# Mutating a minibinder against a Bacteroidota response regulator

The target is a response regulator from Bacteroidota, or possibly one domain of it: MSSAIKILLADDDKEDQLILSDAFEQIGITNVVHFVDNGENALRHLEQCYVENALPQLIILDLNMPRMNGTQTLRLAKKDERFKHIPIIIYSTSLNNIEKDECIRLGAHSYIIKPLTFSEYVKSAQYFYNLCSTN

The starting minibinder: QKVYIADAYLRDRDRDRDRDRDHEPLKGVTPTLSDDIVTIPLSSLGASADDIRVSGGGVIDDNSLRVPVDMPGYYRVEFTINGRPYRLLLLVR

Folding the sequences together gives this model.
Amino acid sequence: MSSAIKILLADDDKEDQLILSDAFEQIGITNVVHFVDNGENALRHLEQCYVENALPQLIILDLNMPRMNGTQTLRLAKKDERFKHIPIIIYSTSLNNIEKDECIRLGAHSYIIKPLTFSEYVKSAQYFYNLCSTN
Amino acid sequence: QKVYIADAYLRDRDRDRDRDRDHEPLKGVTPTLSDDIVTIPLSSLGASADDIRVSGGGVIDDNSLRVPVDMPGYYRVEFTINGRPYRLLLLVR
């Protein structure tokens, strides 16, 4: 019953957090995502996970967050020997090719546009979980 | 089959510099669900066909915003009214 956290998700939009949480529940998966609302809290959580030998297998970052945005978070995580091996997906509401290219150059695993329908959110949840299972 | 408004607001993070100023909610939005399509009269969005543009999640038809649905869950519609961006989040049960 107790499952280890596999995914760290940073997004300041509580509705987007709720939708993805519900999508995971739709495929029968609960308690595998830890949500934070900015990049500073994401990095702080990673440091605690490192100390506890419980790093997540996947990081998902929204781009537009207060305090520390997703690009800054990506840059810092990929420069850190403790975290740089963890795949990082950028999960954004809109496509900006300049930002996408920069994120890929900084080492993002992929850049994904948040879907508009729940069935596509369910497909995203399955995809994210499958990335963890292969690790 | 039921449809609810989970959230309906002006979405513009670039203009939110005042911590007390947040999203402007849309009031009086009246969705109906029939034949796997949610229909929302433009008047209930405070809009007309001339001033609304849908960028994703639905289409404008017969002075209504129409959103096809294929399962219970959340549906997002993104649109502008006179160039101001809004997000409508529907919950279909």

Every structure and outcome here comes from computational prediction, and no affinity has been measured.

1. R66K leaves predicted affinity essentially unchanged. The binder's R66 sits on strand 6 and has no lasting contact with the target, and neither does the lysine. The swap keeps the positive charge and costs no interaction. The starting design remains the current lead.

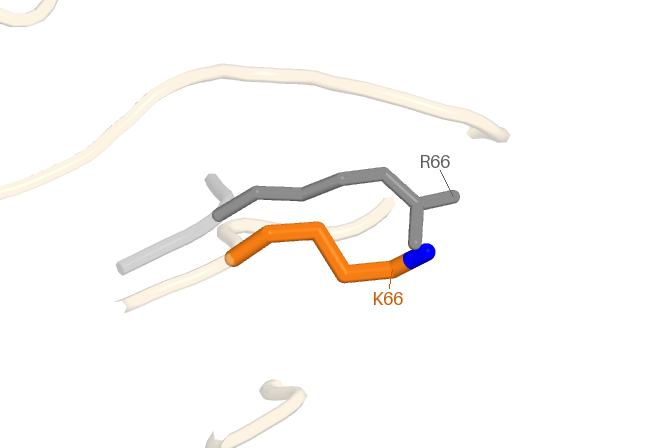
R66K, with the old side chain in gray and the new one in orange; target residues, blue in these close-ups, are too distant to appear here. Here and below, any dashes link polar atoms that lie close in one sampled model; some don't hold up in repeat predictions, and the text doesn't count them.

2. R76W is predicted to bind much more weakly. On binder strand 7, R76 forms a salt bridge with the target's D16, hydrogen-bonds to its Y121, and meets its L116 through both packing and a backbone hydrogen bond. With tryptophan, the binder cannot be placed reliably. The rigid double ring may be too bulky where the two backbones come together.

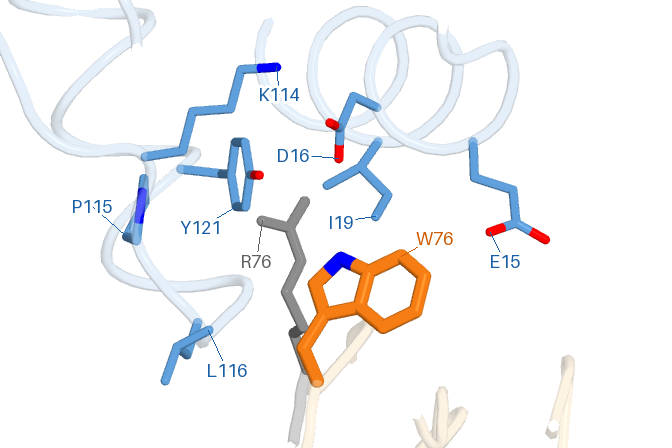
R76W among target residues including D16, L116 and Y121.

3. D70E is computed to be strongly unfavorable. From a binder loop, D70 hydrogen-bonds to the target's S119. Glutamate carries the same charge on a longer arm, yet the predicted complex becomes uncertain. This contact may depend on the shorter reach of aspartate.

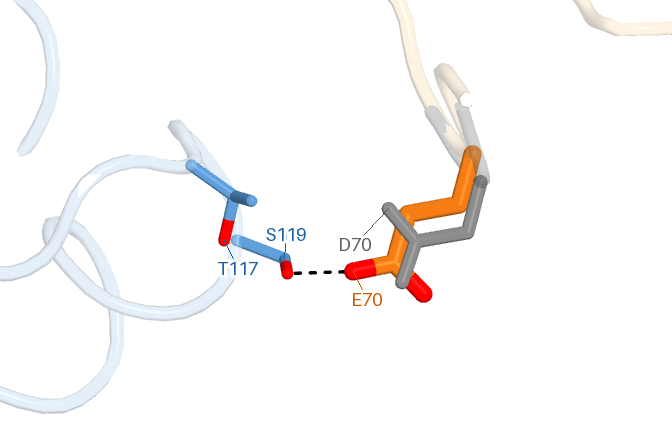
D70E beside the target's T117 and S119.

4. R87E is predicted to impair binding. R87, on binder strand 8, makes salt bridges with the target's D13 and D16, and no dependable binding mode emerges once its charge is reversed. The likely cause is repulsion between the glutamate and this acidic patch.

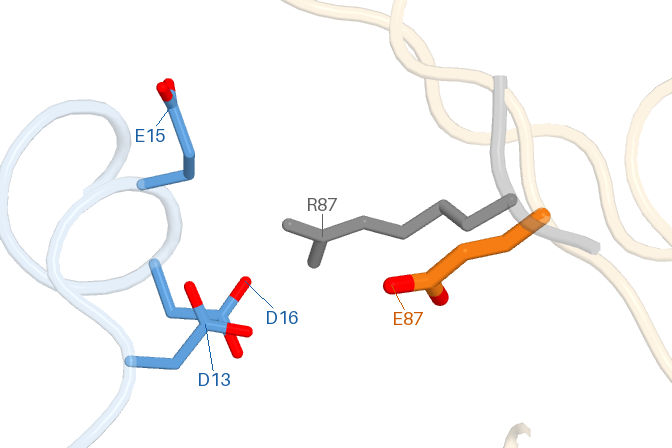
R87E, laid onto the earlier design's pose, with the target's D13, E15 and D16.

5. T30S+R76H is predicted to bind much more tightly. Binder loop position 30 stays out of contact with either side chain. H76 keeps the backbone hydrogen bond and packing with the target's L116 but gives up arginine's links to D16 and Y121, while the binder's R87 loses its salt bridge to target D13. These losses do not explain the gain. A compact histidine may fit better between the chains, but neither mutation is tested alone. This candidate becomes the current lead, and both mutations carry forward.

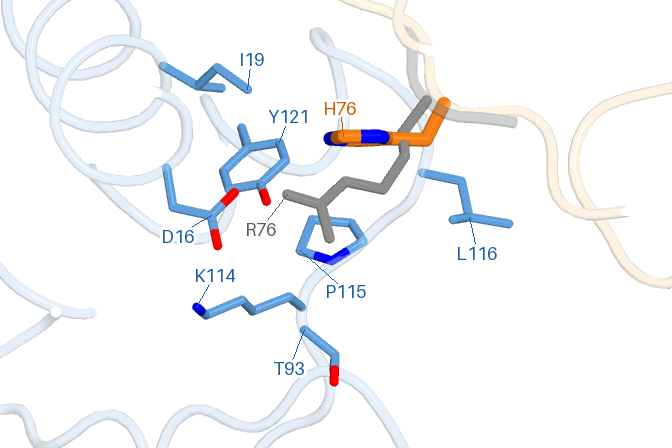
R76H with nearby target residues, including D16, L116 and Y121.

6. With Y74H, predicted affinity decreases sharply. In the current lead, Y74 on strand 7 rests against the target's L18, I19, D22 and F118. It also hydrogen-bonds to D22 and, backbone to backbone, to F118. The histidine version has no well-defined placement, perhaps because its smaller, more polar ring covers this largely hydrophobic patch poorly.

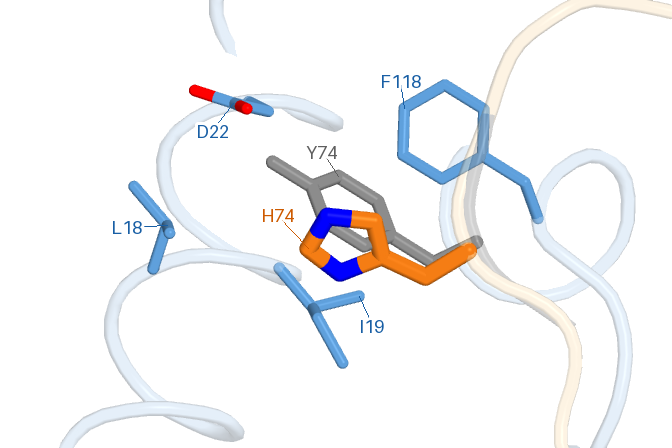
Y74H, superimposed on the earlier design's pose, facing the target's L18, I19, D22 and F118.

7. E78F is strongly disfavored by the calculation. Both glutamate and phenylalanine at this strand 7 position lie against the target's L116. Elsewhere, binder H76 gains packing with target Y121, binder R87 picks up salt bridges to D13 and D16, and binder D7 moves off the target's E15. Nothing in these contacts accounts for so large a drop.

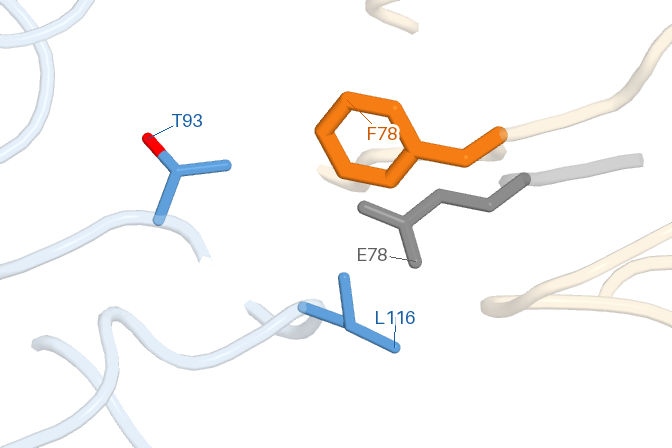
E78F near the target's T93 and L116.

8. D50R+H76R is predicted to impair binding severely. D50 lies in a binder loop without a persistent target contact, while H76 pairs with the target's L116. After both changes, the docking is unreliable. The result fits a preference for histidine at 76, but arginine docks there in the starting design, and D50R could be doing damage of its own.

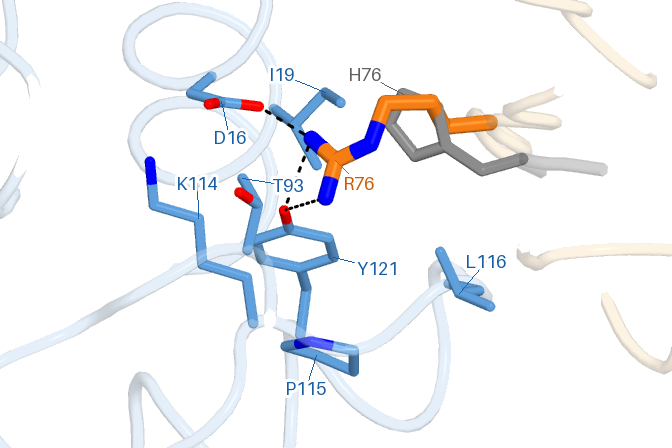
H76R surrounded by target residues including D16, I19, L116 and Y121.

9. Y74I is predicted to bind far more weakly. Isoleucine is hydrophobic, but it lacks the broad ring that tyrosine lays over the target's L18, I19 and F118, and its side chain cannot hydrogen-bond to D22. The prediction settles on no clear complex, suggesting that hydrophobicity alone is not enough here.

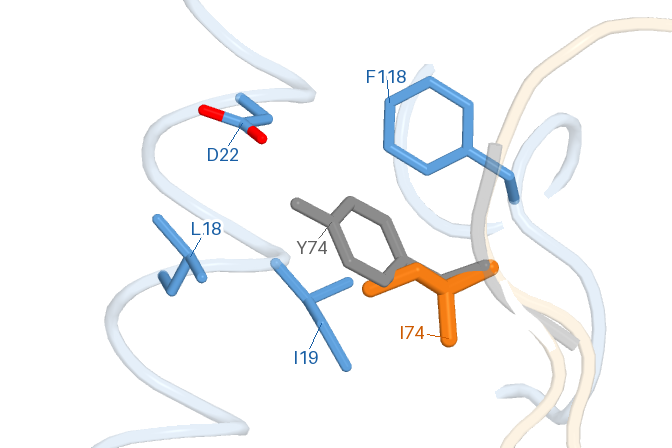
Y74I, placed on the earlier design's pose, with the target's L18, I19, D22 and F118.

10. L89F brings a large decrease in predicted affinity. The binder's L89, on strand 8, nestles against E15 and I19 on a target helix. With phenylalanine, the arrangement of the chains is in doubt. A plausible reading is that the space takes a leucine but not a wider, flat ring.

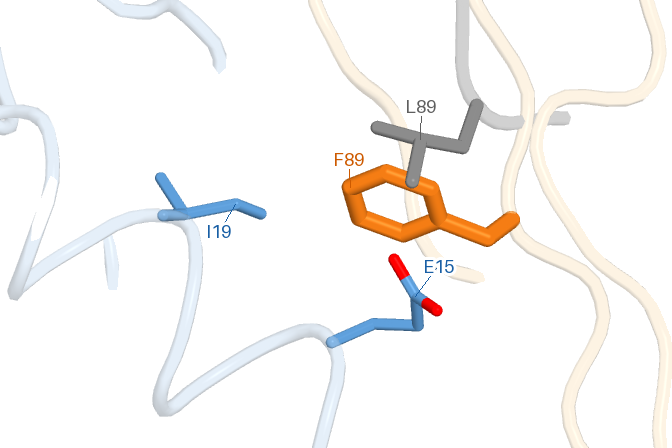
L89F next to the target's E15 and I19.

11. H23R is computed to be roughly neutral. Neither residue at this binder loop position holds a contact with the target. Adding positive charge against an acidic target seems to bring little when no salt bridge forms, and the current lead keeps H23.

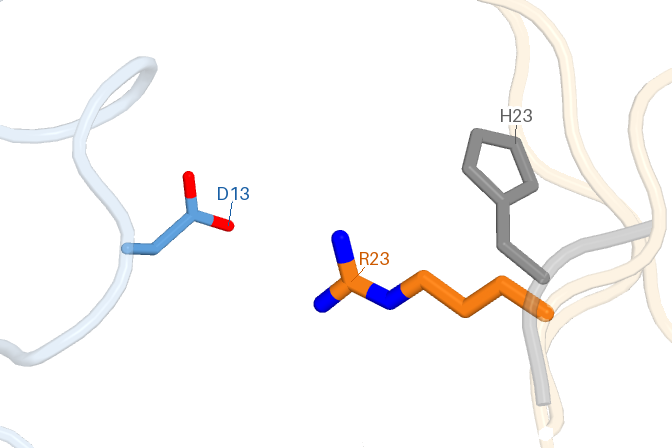
H23R with the target's D13.

12. Y74W is predicted to bind about as tightly as the current lead. Tryptophan preserves the packing with the target's L18, I19 and F118, along with the hydrogen bonds to D22 and the F118 backbone, though it no longer packs against D22. Like tyrosine, it combines a large aromatic surface with a hydrogen-bond donor, which may be why it succeeds where histidine and isoleucine fail. With no gain, tyrosine stays.

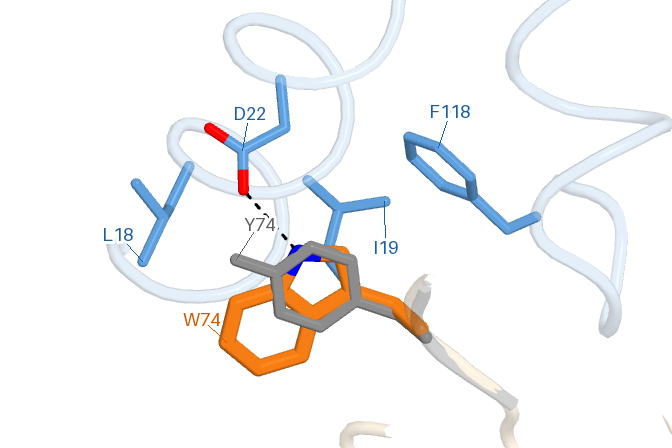
Y74W against the target's L18, I19, D22 and F118.

13. R15H makes little difference to predicted affinity. In the current lead, R15 reaches from a binder loop to form a salt bridge with the target's D12. Histidine loses it and forms nothing in its place, so the bridge appears to be dispensable.

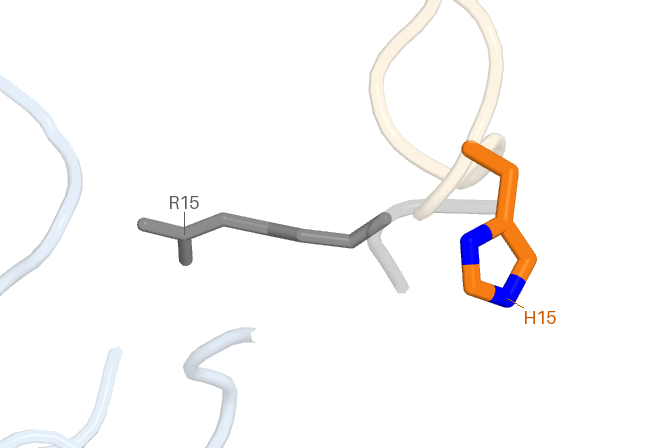
R15H, with the old binder laid onto the new pose and no target residue near enough to show.

14. R15K is neither favored nor disfavored by the calculation. Lysine retains the positive charge but does not maintain the salt bridge to the target's D12. As with histidine, letting go of this contact has no evident cost.

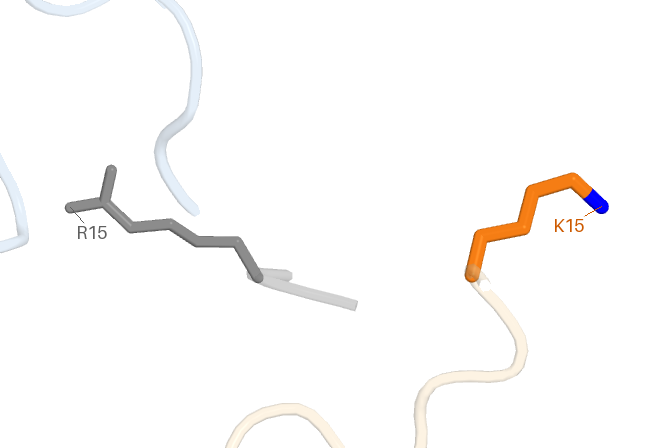
R15K, with the old binder superimposed on the new pose and no target residue within drawing range.

15. With R15Y, predicted binding holds about level. Tyrosine trades the salt bridge for packing against the target's D12, N64, M65 and P66. A charged contact, a packed ring and no contact at all give similar results, so this binder position probably contributes little. The current lead retains R15.

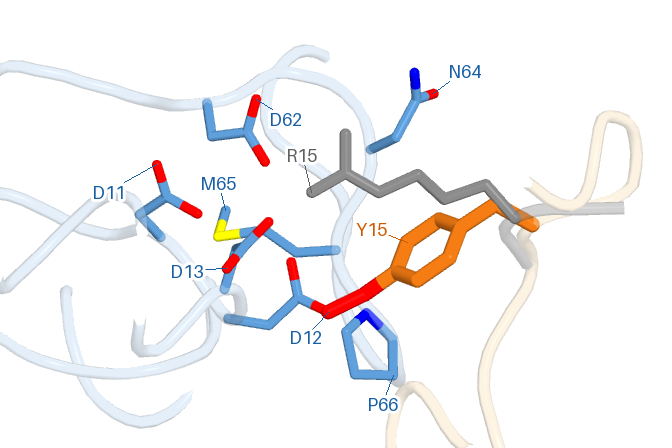
R15Y among target residues including D12, N64, M65 and P66.

16. Y74F+E78D is computed to be highly unfavorable. Phenylalanine lacks the hydroxyl that lets binder Y74 hydrogen-bond to the target's D22, and aspartate shortens the side chain that touches target L116. The model finds no trustworthy way to dock the candidate. Either change could be responsible, so this does not prove that the D22 hydrogen bond is essential.

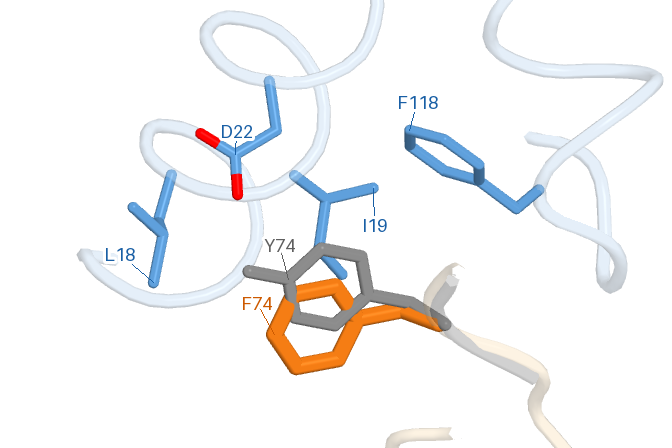
Y74F, overlaid on the earlier design's pose, with the target's L18, I19, D22 and F118.

17. D7Y has no appreciable effect on predicted binding. D7, on binder strand 1, sits against the target's E15, putting like charges close together. Tyrosine removes that pairing and makes no stable contact itself. Binder R87 gains salt bridges to the target's D13, E15 and D16, while binder L89 loses touch with I19. These shifts may offset one another, and the mutation is not kept.

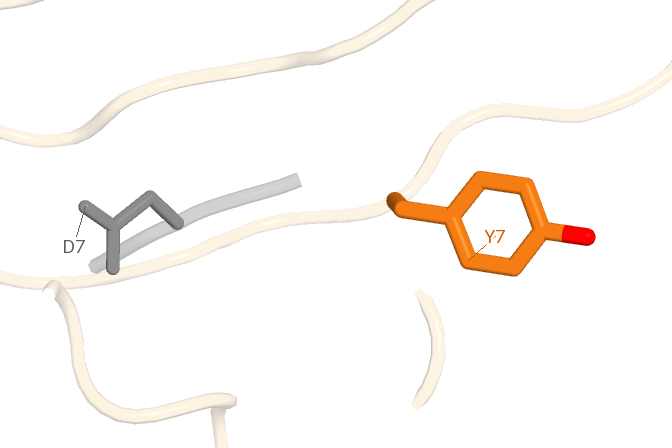
D7Y, with the old binder laid onto the new pose and no target residue close enough to appear.

18. L33V is predicted to improve binding. Neither leucine nor valine at this strand 2 position engages the target, so the effect is presumably indirect. The binder's H23 and H76 gain hydrogen bonds to target E15, its R87 gains a salt bridge to D13, and its D7 leaves the like-charged E15, although L89 stops packing against I19. The smaller side chain, whose branched shape suits strands, may subtly change how the binder sits. L33V joins T30S and R76H in the current lead.

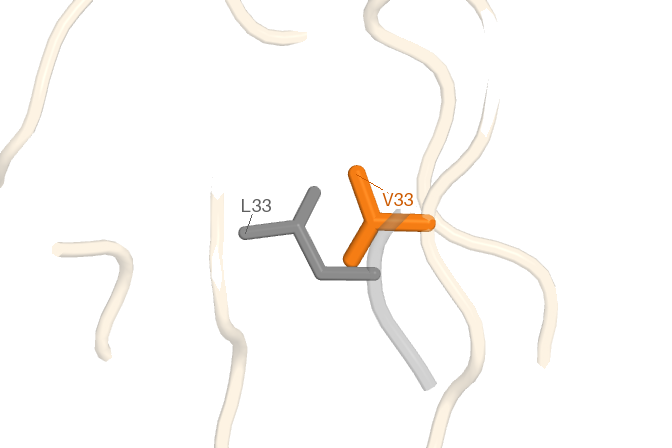
L33V, with no target residue close enough to be drawn.

19. Y74W+E78L is predicted to bind more weakly. W74 keeps the hydrogen bonds to the target's D22 and F118 and adds packing with L18 while losing it with D22. L78 touches target L116, as glutamate does. Binder L89 regains target I19, but binder R11 loses its salt bridge to D13, and H23 and H76 lose their hydrogen bonds to E15. Since Y74W alone is neutral in the previous lead, suspicion falls on E78L, though that mutation is not isolated and the background now includes L33V.

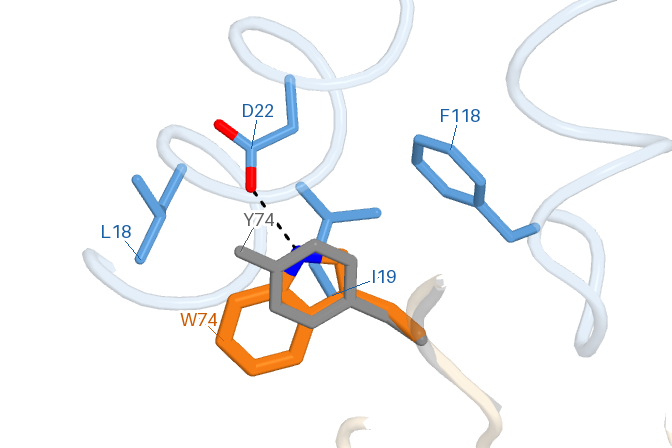
Y74W beside the target's L18, I19, D22 and F118.

The best design overall is candidate 18, which carries T30S+L33V+R76H. It has a confidently modelled interface and is predicted to bind much more tightly than the starting design.

Its sequence: QKVYIADAYLRDRDRDRDRDRDHEPLKGVSPTVSDDIVTIPLSSLGASADDIRVSGGGVIDDNSLRVPVDMPGYYHVEFTINGRPYRLLLLVR

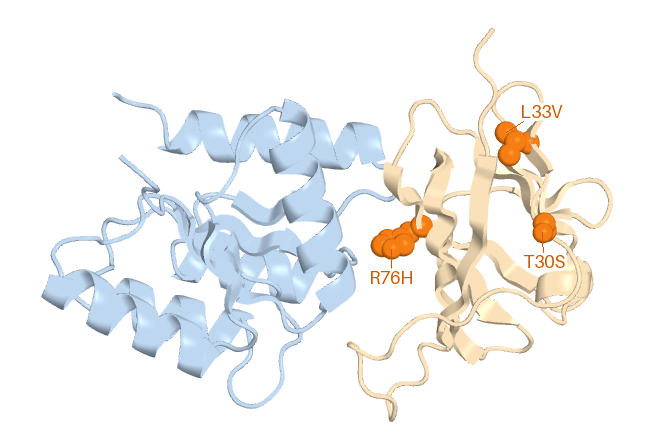
The whole final complex, with the target in pale blue, the binder in pale orange and the side chains that differ from the start as orange spheres.

For this target, the predictions favor an interface built around binder strand 7, whose backbone hydrogen-bonds to the target's F118 and L116. Binder position 74 does best with a large aromatic that can cover the patch around target I19 and F118 and donate a hydrogen bond to D22, meaning tyrosine or tryptophan. Position 76 carries a compact histidine in the best designs, alongside S30. Around this core, the calculations favor keeping the binder's short D70 by target S119, its E78 by L116 and its L89 by E15. Binder M71 and Y75 add packing but are never varied.

The target's acidic patch is best met with positive charges and hydrogen-bond donors. In the final model, binder R87 pairs with target D13, E15 and D16, and binder H23 and H76 hydrogen-bond to E15. The untested binder R11 reaches target D13, and R19, also untested, reaches D12, D62 and the N64 backbone. Binder positions 7, 15, 23 and 66 tolerate the substitutions tried, while valine at 33 is favored despite making no contact.

The predictions argue against histidine or isoleucine at binder position 74, tryptophan at 76, phenylalanine at 78 or 89, a longer acid at 70 and a negative charge at 87.